# Side-chain replacements in an antibody Fv against RsfS

The site on ribosomal silencing factor RsfS from Chloroflexota posed a problem of mixed chemistry. Aromatic and aliphatic side chains lay among acidic ones, so a binder had to cover greasy surface without stranding charges.

Target: MILQPPEIARLVTEIASDKQAIDVVVLDVHASCSFADYFVVCSGDSERQLNAIWDSILDALKEQGVLPLHKEGPAGSGWLLADFGAVVVHIFAPAEREYYQLEQLWKDAVPVLRIQ

Starting Fv: VH: QVQLVQSGAEVKKPGASVKVSCKASGYITTNRELSWVRQAPGQGIEWMGWILPFFGVGNYAQKVQGRVTMTTDRSTSTAYMDLRSLRSDDTAVYYCARRLEGLFRSETYTTGDMVWGQGTTVTVSS VL: DVVMTQSPLSLPVTLGQPASISCRSSQSLLYNGGNTFLNWFQQRPGQSPRRLIYKMSNRDSGVPDRFSGSGSGTDFTLKISRVEAEDVGFYYCMQSLNQHYTFGGGTKVEIK

The predicted pose of the binder on its target:
Amino acid sequence: MILQPPEIARLVTEIASDKQAIDVVVLDVHASCSFADYFVVCSGDSERQLNAIWDSILDALKEQGVLPLHKEGPAGSGWLLADFGAVVVHIFAPAEREYYQLEQLWKDAVPVLRIQ
Amino acid sequence: QVQLVQSGAEVKKPGASVKVSCKASGYITTNRELSWVRQAPGQGIEWMGWILPFFGVGNYAQKVQGRVTMTTDRSTSTAYMDLRSLRSDDTAVYYCARRLEGLFRSETYTTGDMVWGQGTTVTVSS
Amino acid sequence: DVVMTQSPLSLPVTLGQPASISCRSSQSLLYNGGNTFLNWFQQRPGQSPRRLIYKMSNRDSGVPDRFSGSGSGTDFTLKISRVEAEDVGFYYCMQSLNQHYTFGGGTKVEIK
Repeated sequence: MILQPPEIARLVTEIASDKQAIDVVVLDVHASCSFADYFVVCSGDSERQLNAIWDSILDALKEQGVLPLHKEGPAGSGWLLADFGAVVVHIFAPAEREYYQLEQLWKDAVPVLRIQ
Repeated sequence: QVQLVQSGAEVKKPGASVKVSCKASGYITTNRELSWVRQAPGQGIEWMGWILPFFGVGNYAQKVQGRVTMTTDRSTSTAYMDLRSLRSDDTAVYYCARRLEGLFRSETYTTGDMVWGQGTTVTVSS
Repeated sequence: DVVMTQSPLSLPVTLGQPASISCRSSQSLLYNGGNTFLNWFQQRPGQSPRRLIYKMSNRDSGVPDRFSGSGSGTDFTLKISRVEAEDVGFYYCMQSLNQHYTFGGGTKVEIK
């Protein structure tokens, strides 16, 4: 079975929550973003936690045959990005999340799920 | 350590275009902002705009909106600022700037500093 | 936009004496309880701007210790403890709190 974008976003959200990620948000960006349907945005308080979230997401999606097109990191930099095409995952140190405010860059973005 | 090296000086006529390049000395990430500013002779420093290269979003200063395009090329670690329909008041030194990655040190996160290119003089004259 | 206001616009100085430049921001530059994103730049005649101070009070590499920065969340000061001839030029404050960097109007330092 091939995972569809909403299913990928949901799985990522579940994994992030299981790893105690802070403020997990799924943004529907399809109306104003030409390359993706969803962003999943979350935070972690340490490099170790960022790595745990990152590795768990990559491993779980790989088991489903979903590999990233592009990745940026490392966790020590404070911003991990995994581009799965229709779904892009962002794992932030809290200071970087506040600085970039991705949730506000896309004026037509709709938060469709939030787990604080 | 990242260093930004910009292309050389350019002389252009009004109505032409200029494309200034800004090459990083190492790997350039696509998820952090890249900015351009300029300084006309005898004047202060003016922000021109920024982009987040991965997302293709950003903002341009209203004075140059519609005439400027900021892009990147990952394969060459190079950013570009293309300014069209040049006027004499576009004569300036143009600088690129980049925010570096942050750093976790133990449990403390420190945000990254700014790095600047050396500047590119663009002269627009008839 | 964060508005940056510098004073004075012109500062005639005497060699060997202290000098002080003020900068005020329209909103706090203190970020998440930690760093204050205020920078100071020096531009000598005919040269590109050079960063002197970052994060309000940190001197950049190679900057003489006669330069110091201080302030609060909205009010900032660059001090030169003993002015030297090479300190002539323009000085700018700049906020880097967000991606839309904004600069003060500049202060011209010149020898009396």

Nothing here was measured; all structures and effects were predicted. H: and L: mark the binder's heavy and light chains, each numbered sequentially, and unprefixed residues belong to the target. The parent sequence was the best design at the time.

## Trial 1: H:G102R and L:L97F

Against the target, H:G102R with L:L97F made for a far worse predicted binder. H:G102, in CDR-H3, had grazed G76 and S77, while L:L97 had no stable contact. The variant could not be placed reliably. Arginine may have crowded the loop, but neither replacement was tested alone.

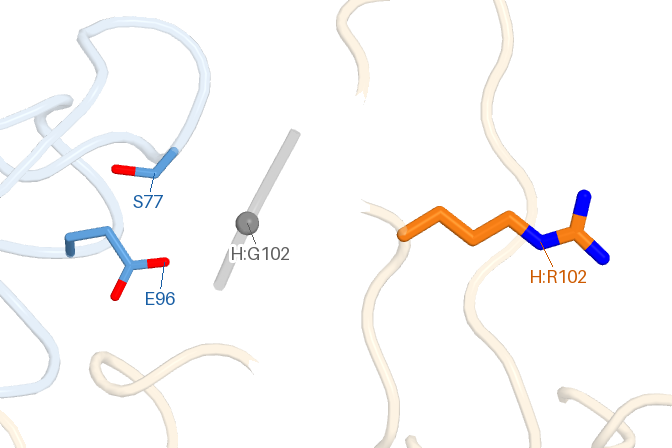
H:G102R overlaid on the parent pose near S77 and E96, with the old side chain gray, the new one orange and target residues blue. Here and below, any dashes link polar atoms that lie close in one sampled model; a bond that most other predictions lack is treated as absent in the text.

## Trial 2: H:Y27W and L:Y31I

Applied to the parent sequence, H:Y27W with L:Y31I was roughly binding-neutral in the prediction. In CDR-H1, tryptophan lost the faint touch of H:Y27 on E72. In CDR-L1, isoleucine gave up packing against E98 and only brushed A95. Both tyrosines appeared dispensable, and the parent was kept.

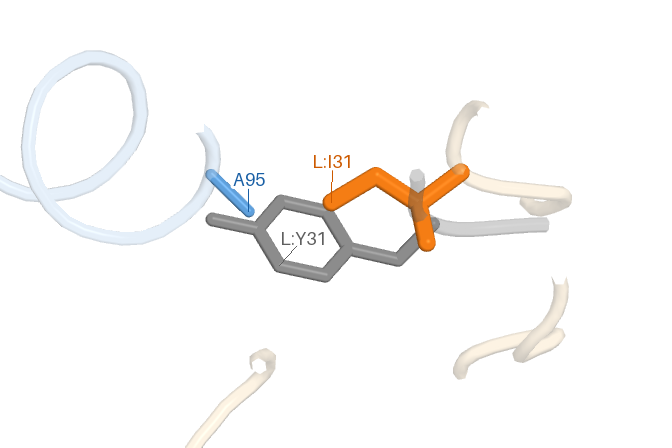
L:Y31I beside A95, with the parent overlaid on the new pose.

## Trial 3: H:F54L and H:T111H

For H:F54L with H:T111H, computed binding held about steady, so the parent stayed. H:F54, in CDR-H2, had covered F35, H70, L81, D83 and V88; the smaller leucine retained only H70 and L81. H:H111 packed against A95 and E96 and hydrogen-bonded to E96, both barely reached by threonine, which may have offset the loss.

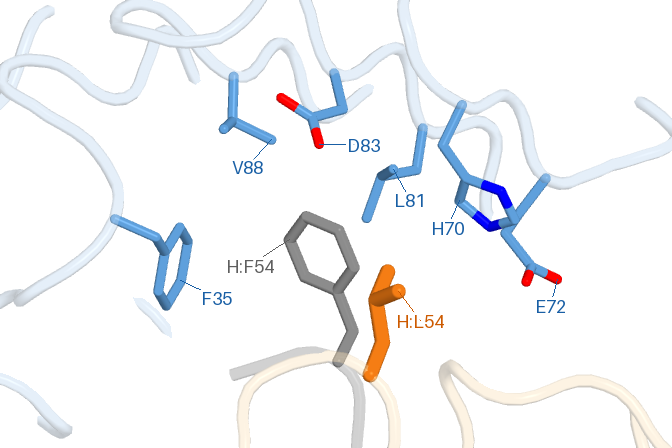
H:F54L with F35, H70, E72, L81, D83 and V88.

## Trial 4: H:T30N and H:F104Q

The binder bearing H:T30N and H:F104Q was predicted to underperform the parent sequence. Asparagine kept the backbone hydrogen bond to E72 but lost threonine's side-chain bonds to H70 and E72. H:F104 had lain against D45, S46, E47, L50, G76 and A93, whereas glutamine found no lasting contact. The pose shifted, and the cost could not be divided between the replacements.

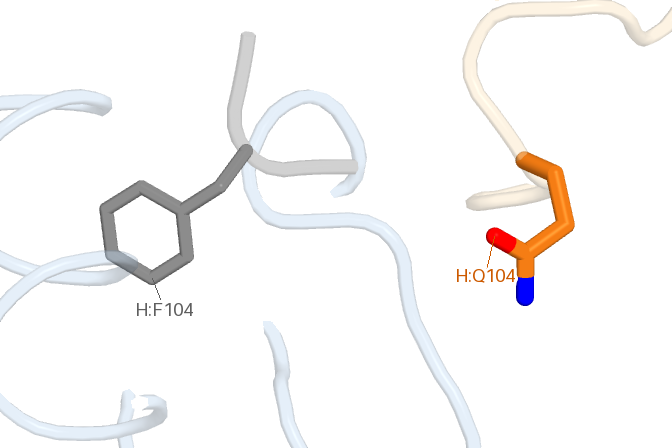
H:F104Q with the parent overlaid on the new pose and no target residue near enough to draw.

## Trial 5: H:E101F and H:Y109M

The predicted binding call for H:E101F with H:Y109M was essentially no change. Phenylalanine barely reached S77, where glutamate had packed. Methionine lost all the contacts of H:Y109, including hydrogen bonds to E96 and the S77 backbone. L:Y31 gained a bond to E98, but the contacts did not explain such tolerance. The parent stayed.

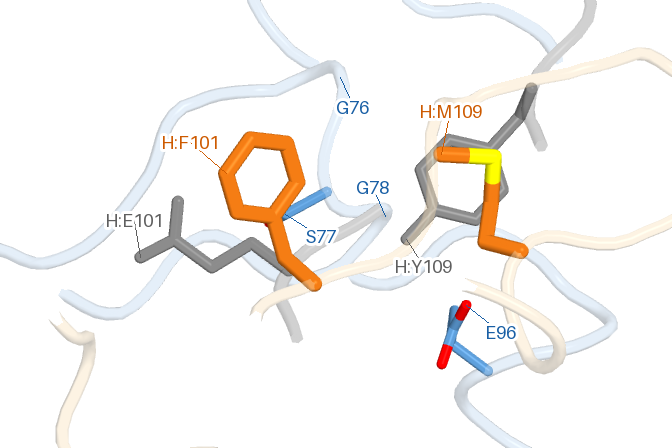
H:Y109M and H:E101F near G76, S77, G78 and E96, with the parent overlaid on the new pose.

## Trial 6: H:F54Y and H:L103T

With H:F54Y and H:L103T, the modelled binder was likely tighter than the parent sequence. H:Y54 packed on H70 and D83 and hydrogen-bonded to D83, though it lost F35, L81 and V88. Position 103 barely met G76 before or after, and H:E107 gained a salt bridge to R48. Pairing a hydroxyl with the carboxylate plausibly helped, although it was not isolated. Both replacements were carried forward.

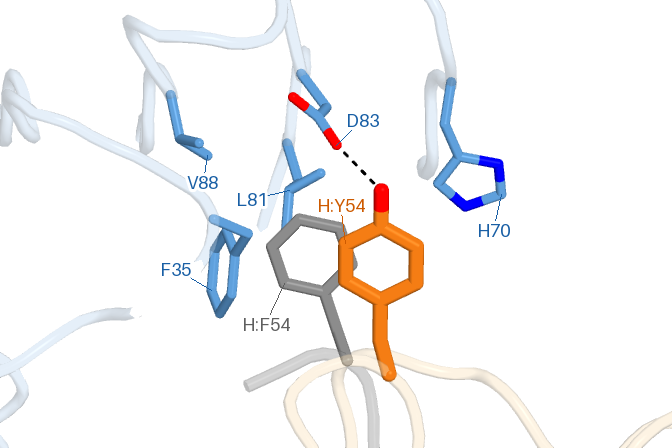
H:F54Y with F35, H70, L81, D83 and V88.

## Trial 7: H:E33M, H:T103Y, H:F104H and H:Y109V

Together, H:E33M, H:T103Y, H:F104H and H:Y109V made for a far worse predicted binder, with no dependable pose. Methionine could not reproduce the hydrogen bonds from H:E33 to Y99 and Y100. The other replacements reshaped CDR-H3, where H:F104 and H:Y109 had packed broadly. Any of them could have contributed.

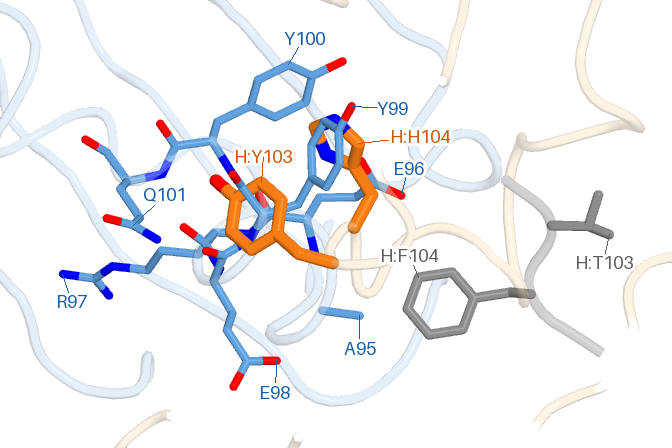
H:F104H and H:T103Y overlaid on the parent pose, with the target stretch from A95 to Q101.

## Trial 8: H:F104G and L:Y31L

Applied to the parent sequence, H:F104G with L:Y31L was computed to be about neutral. Glycine surrendered the ring's packing and only grazed G76. L:L31 kept E98 but lost Q101, while new hydrogen bonds joined H:R32 to Y100 and the L:G33 backbone to E98. Despite its many contacts, H:F104 was apparently not essential in this pose. The parent was retained.

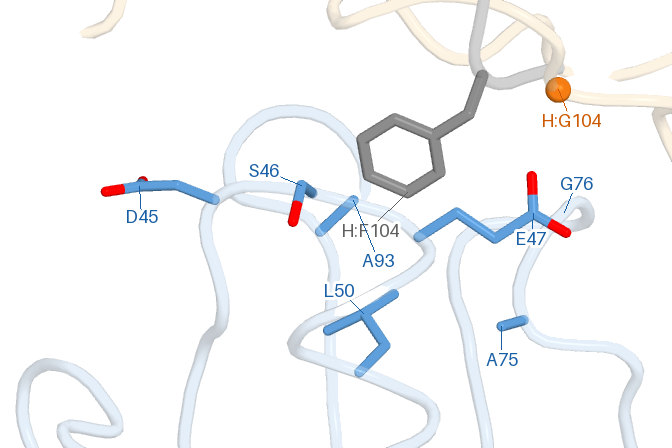
H:F104G with D45, S46, E47, L50, A75, G76 and A93.

## Trial 9: H:N31K and L:S96N

For H:N31K with L:S96N, predicted binding was higher. Lysine preserved asparagine's backbone bond to E72 and its packing on E72 and W79, and also reached L81. A longer, positive side chain probably suited this hydrophobic patch beside an acid. L:N96, in CDR-L3, merely brushed Y99, where serine had made no stable contact. The pair entered the parent sequence.

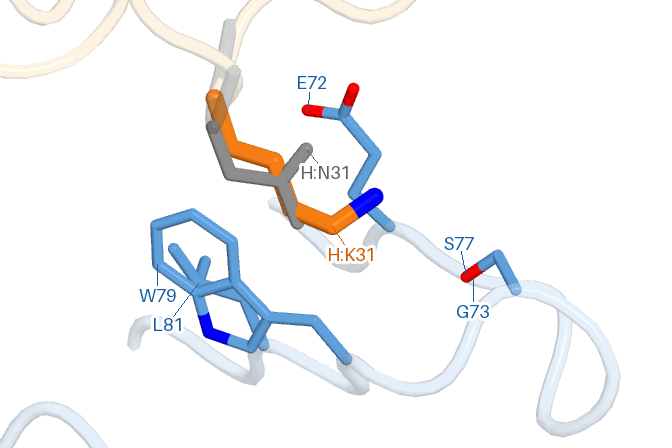
H:N31K with E72, G73, S77, W79 and L81.

## Trial 10: H:K31R, H:R99M, L:G33A and L:Q99H

The binder bearing H:K31R, H:R99M, L:G33A and L:Q99H outperformed the parent sequence in the prediction. Arginine kept lysine's contacts and added a salt bridge to E72, plus hydrogen bonds to S77 and the backbones of G73 and W79. Its guanidinium group can donate in several directions, which likely suited this loop. L:H99 packed on Y99 and hydrogen-bonded to it, replacing glutamine's contacts with Y100, Q101 and L105.

H:M99 lost arginine's contacts with E96, Y99 and Y100, and L:A33 lost a faint touch on E98. The pose shifted: H:Y54 gained F35 and V88, and H:F104 now lay against E96 and Y100. All four replacements were carried forward, with the credit undivided.

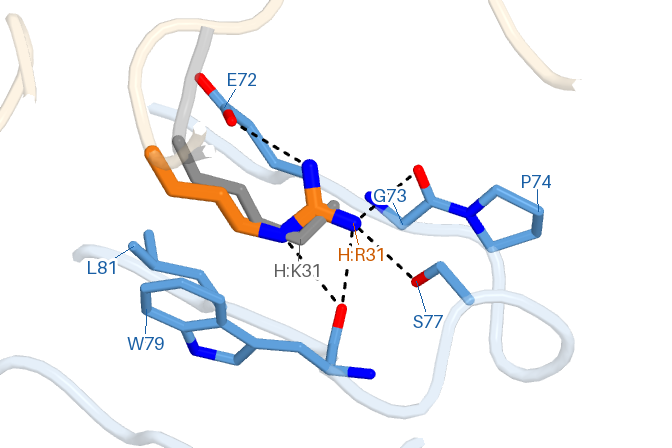
H:K31R with E72, G73, P74, S77, W79 and L81.

## Trial 11: H:Y54S and L:H99Y

The computed binding call for H:Y54S with L:H99Y was a large loss. Serine barely touched F35, giving up tyrosine's packing and its bond to D83. A hydroxyl without the ring was presumably too short to serve. L:Y99 still packed on target Y99 but lacked histidine's hydrogen bonds, a second possible cause.

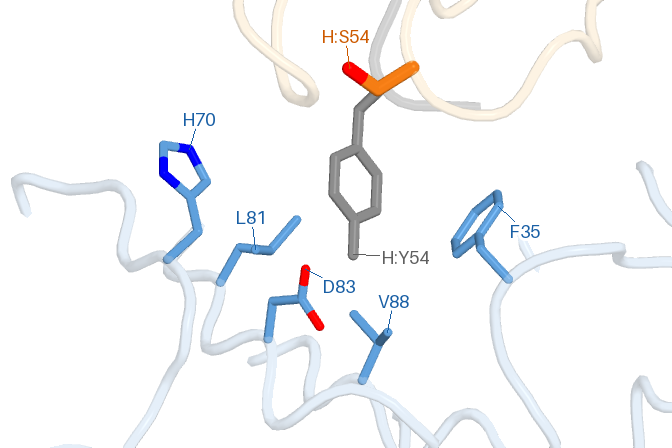
H:Y54S with F35, H70, L81, D83 and V88.

## Trial 12: H:F55Y and H:F104Y

With H:F55Y and H:F104Y, the modelled binder was likely far looser than the parent sequence, and its pose was unresolved. H:F55 had nestled among F39, W79, H90, L102 and W106, where an added hydroxyl might have been buried without a partner. The hydroxyl at H:104, near E96 and Y100, could also have been responsible.

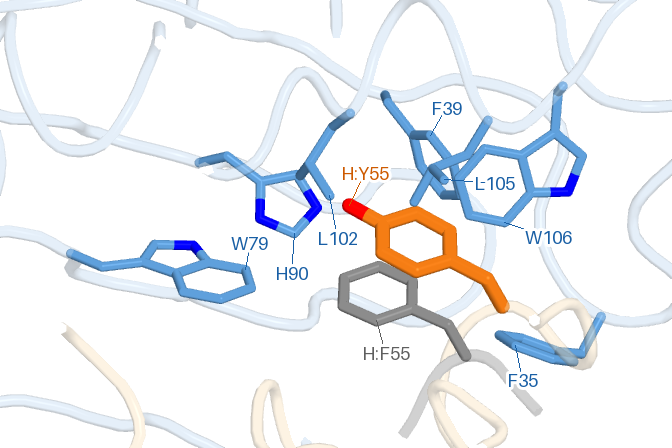
H:F55Y with F35, F39, W79, H90, L102, L105 and W106.

## Trial 13: H:Y27N and H:Y54D

Against the target, H:Y27N with H:Y54D made for a much worse predicted binder that lacked a credible pose. H:Y27 had only grazed E72, so suspicion fell on H:D54. It removed the ring and would have brought a negative charge near D83 and the hydrophobic L81 and V88.

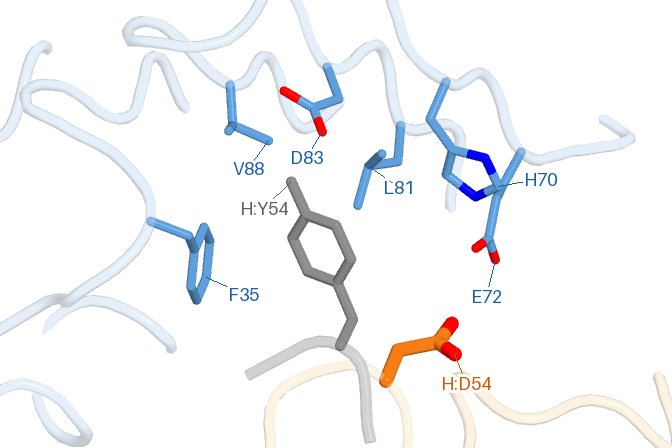
H:Y54D with F35, H70, E72, L81, D83 and V88.

## Trial 14: H:T30I and H:F104D

Applied to the parent sequence, H:T30I with H:F104D strongly disfavored predicted binding. Isoleucine packed on H70, E72 and L81 and kept the backbone bond, but had no hydroxyl for E72. H:D104 left E96 and Y100 for S77, perhaps repelled by the glutamate. The pose shifted, and H:E33 lost its hold on Y100.

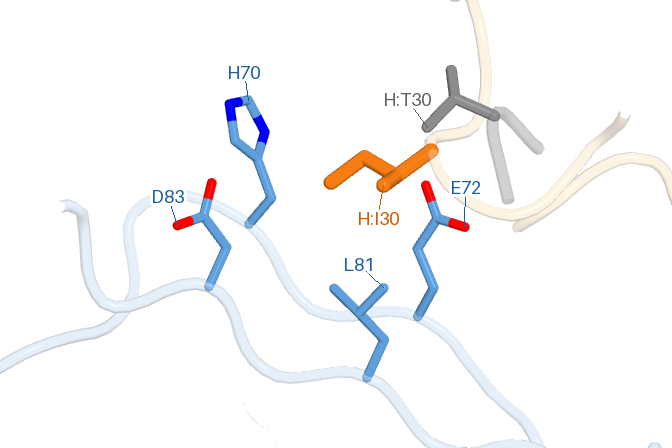
H:T30I with H70, E72, L81 and D83.

## Trial 15: H:F55T, H:F104N, H:R105Y and H:T111W

For H:F55T, H:F104N, H:R105Y and H:T111W together, computed binding was far lower. H:T55 retained only W106 from the aromatic pocket. H:N104 and H:Y105 made no stable contacts, whereas H:R105 had packed on A95 and Y99 and bonded to E96 through its backbone. H:W111 newly reached S77 in a shifted pose, which apparently could not make up for these losses.

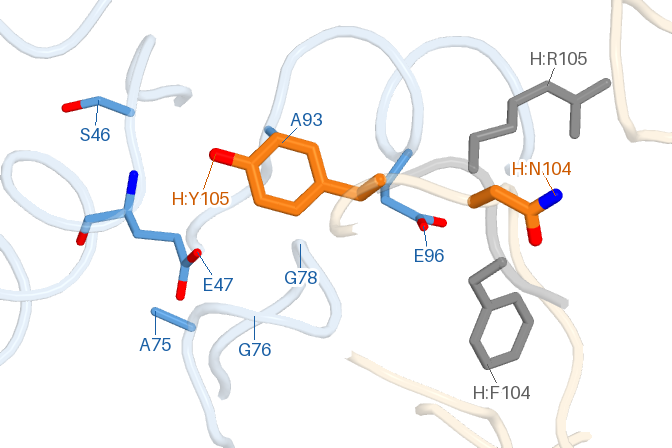
H:R105Y and H:F104N with S46, E47, A75, G76, G78, A93 and E96.

## What the target asked of a binder

The best design came from trial 10 and was predicted to bind far better than the start, with a confidently modelled interface. It carried H:N31R, H:F54Y, H:R99M, H:L103T, L:G33A, L:S96N and L:Q99H.

Final Fv: VH: QVQLVQSGAEVKKPGASVKVSCKASGYITTRRELSWVRQAPGQGIEWMGWILPYFGVGNYAQKVQGRVTMTTDRSTSTAYMDLRSLRSDDTAVYYCARMLEGTFRSETYTTGDMVWGQGTTVTVSS VL: DVVMTQSPLSLPVTLGQPASISCRSSQSLLYNAGNTFLNWFQQRPGQSPRRLIYKMSNRDSGVPDRFSGSGSGTDFTLKISRVEAEDVGFYYCMQNLNHHYTFGGGTKVEIK

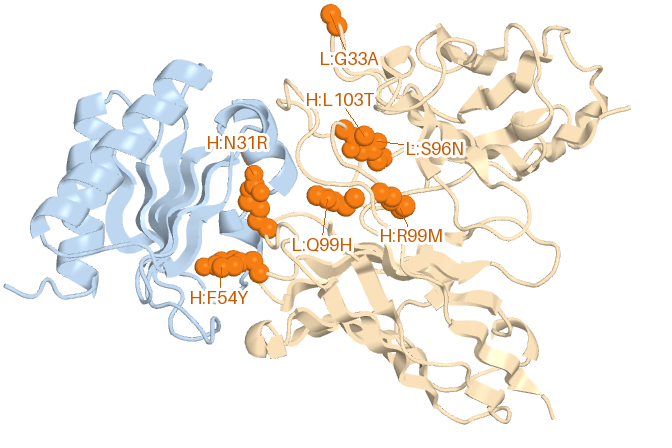
The final complex, with the target pale blue, the binder pale orange and side chains differing from the start as orange spheres.

The predictions favored an interface carried by CDR-H1 and CDR-H2, although replacements always came in groups, so single-position preferences remained inferences. Around E72 and W79, they favored a long, positive donor at H:31, with arginine in the best design, and threonine's hydroxyl at H:30. At H:54 they favored a large side chain, preferably tyrosine, able to cover L81 and V88 while bonding to D83. The neighboring pocket of F39, W79, H90, L102 and W106 appeared to suit phenylalanine at H:55.

Along the helix bearing E96, Y99 and Y100, the favored design offered hydrogen-bonding partners through H:E33, H:S106 and L:H99, with packing from H:F104 and H:R105. The ring at H:104 had been dispensable in the earlier pose, but every later variant replacing it fared far worse, always alongside other changes.

The predictions argued against small or acidic residues at H:54, polar replacements at H:55, an acid at H:104 near E96, and giving up the hydrogen bonds made by H:T30, H:E33 and L:H99.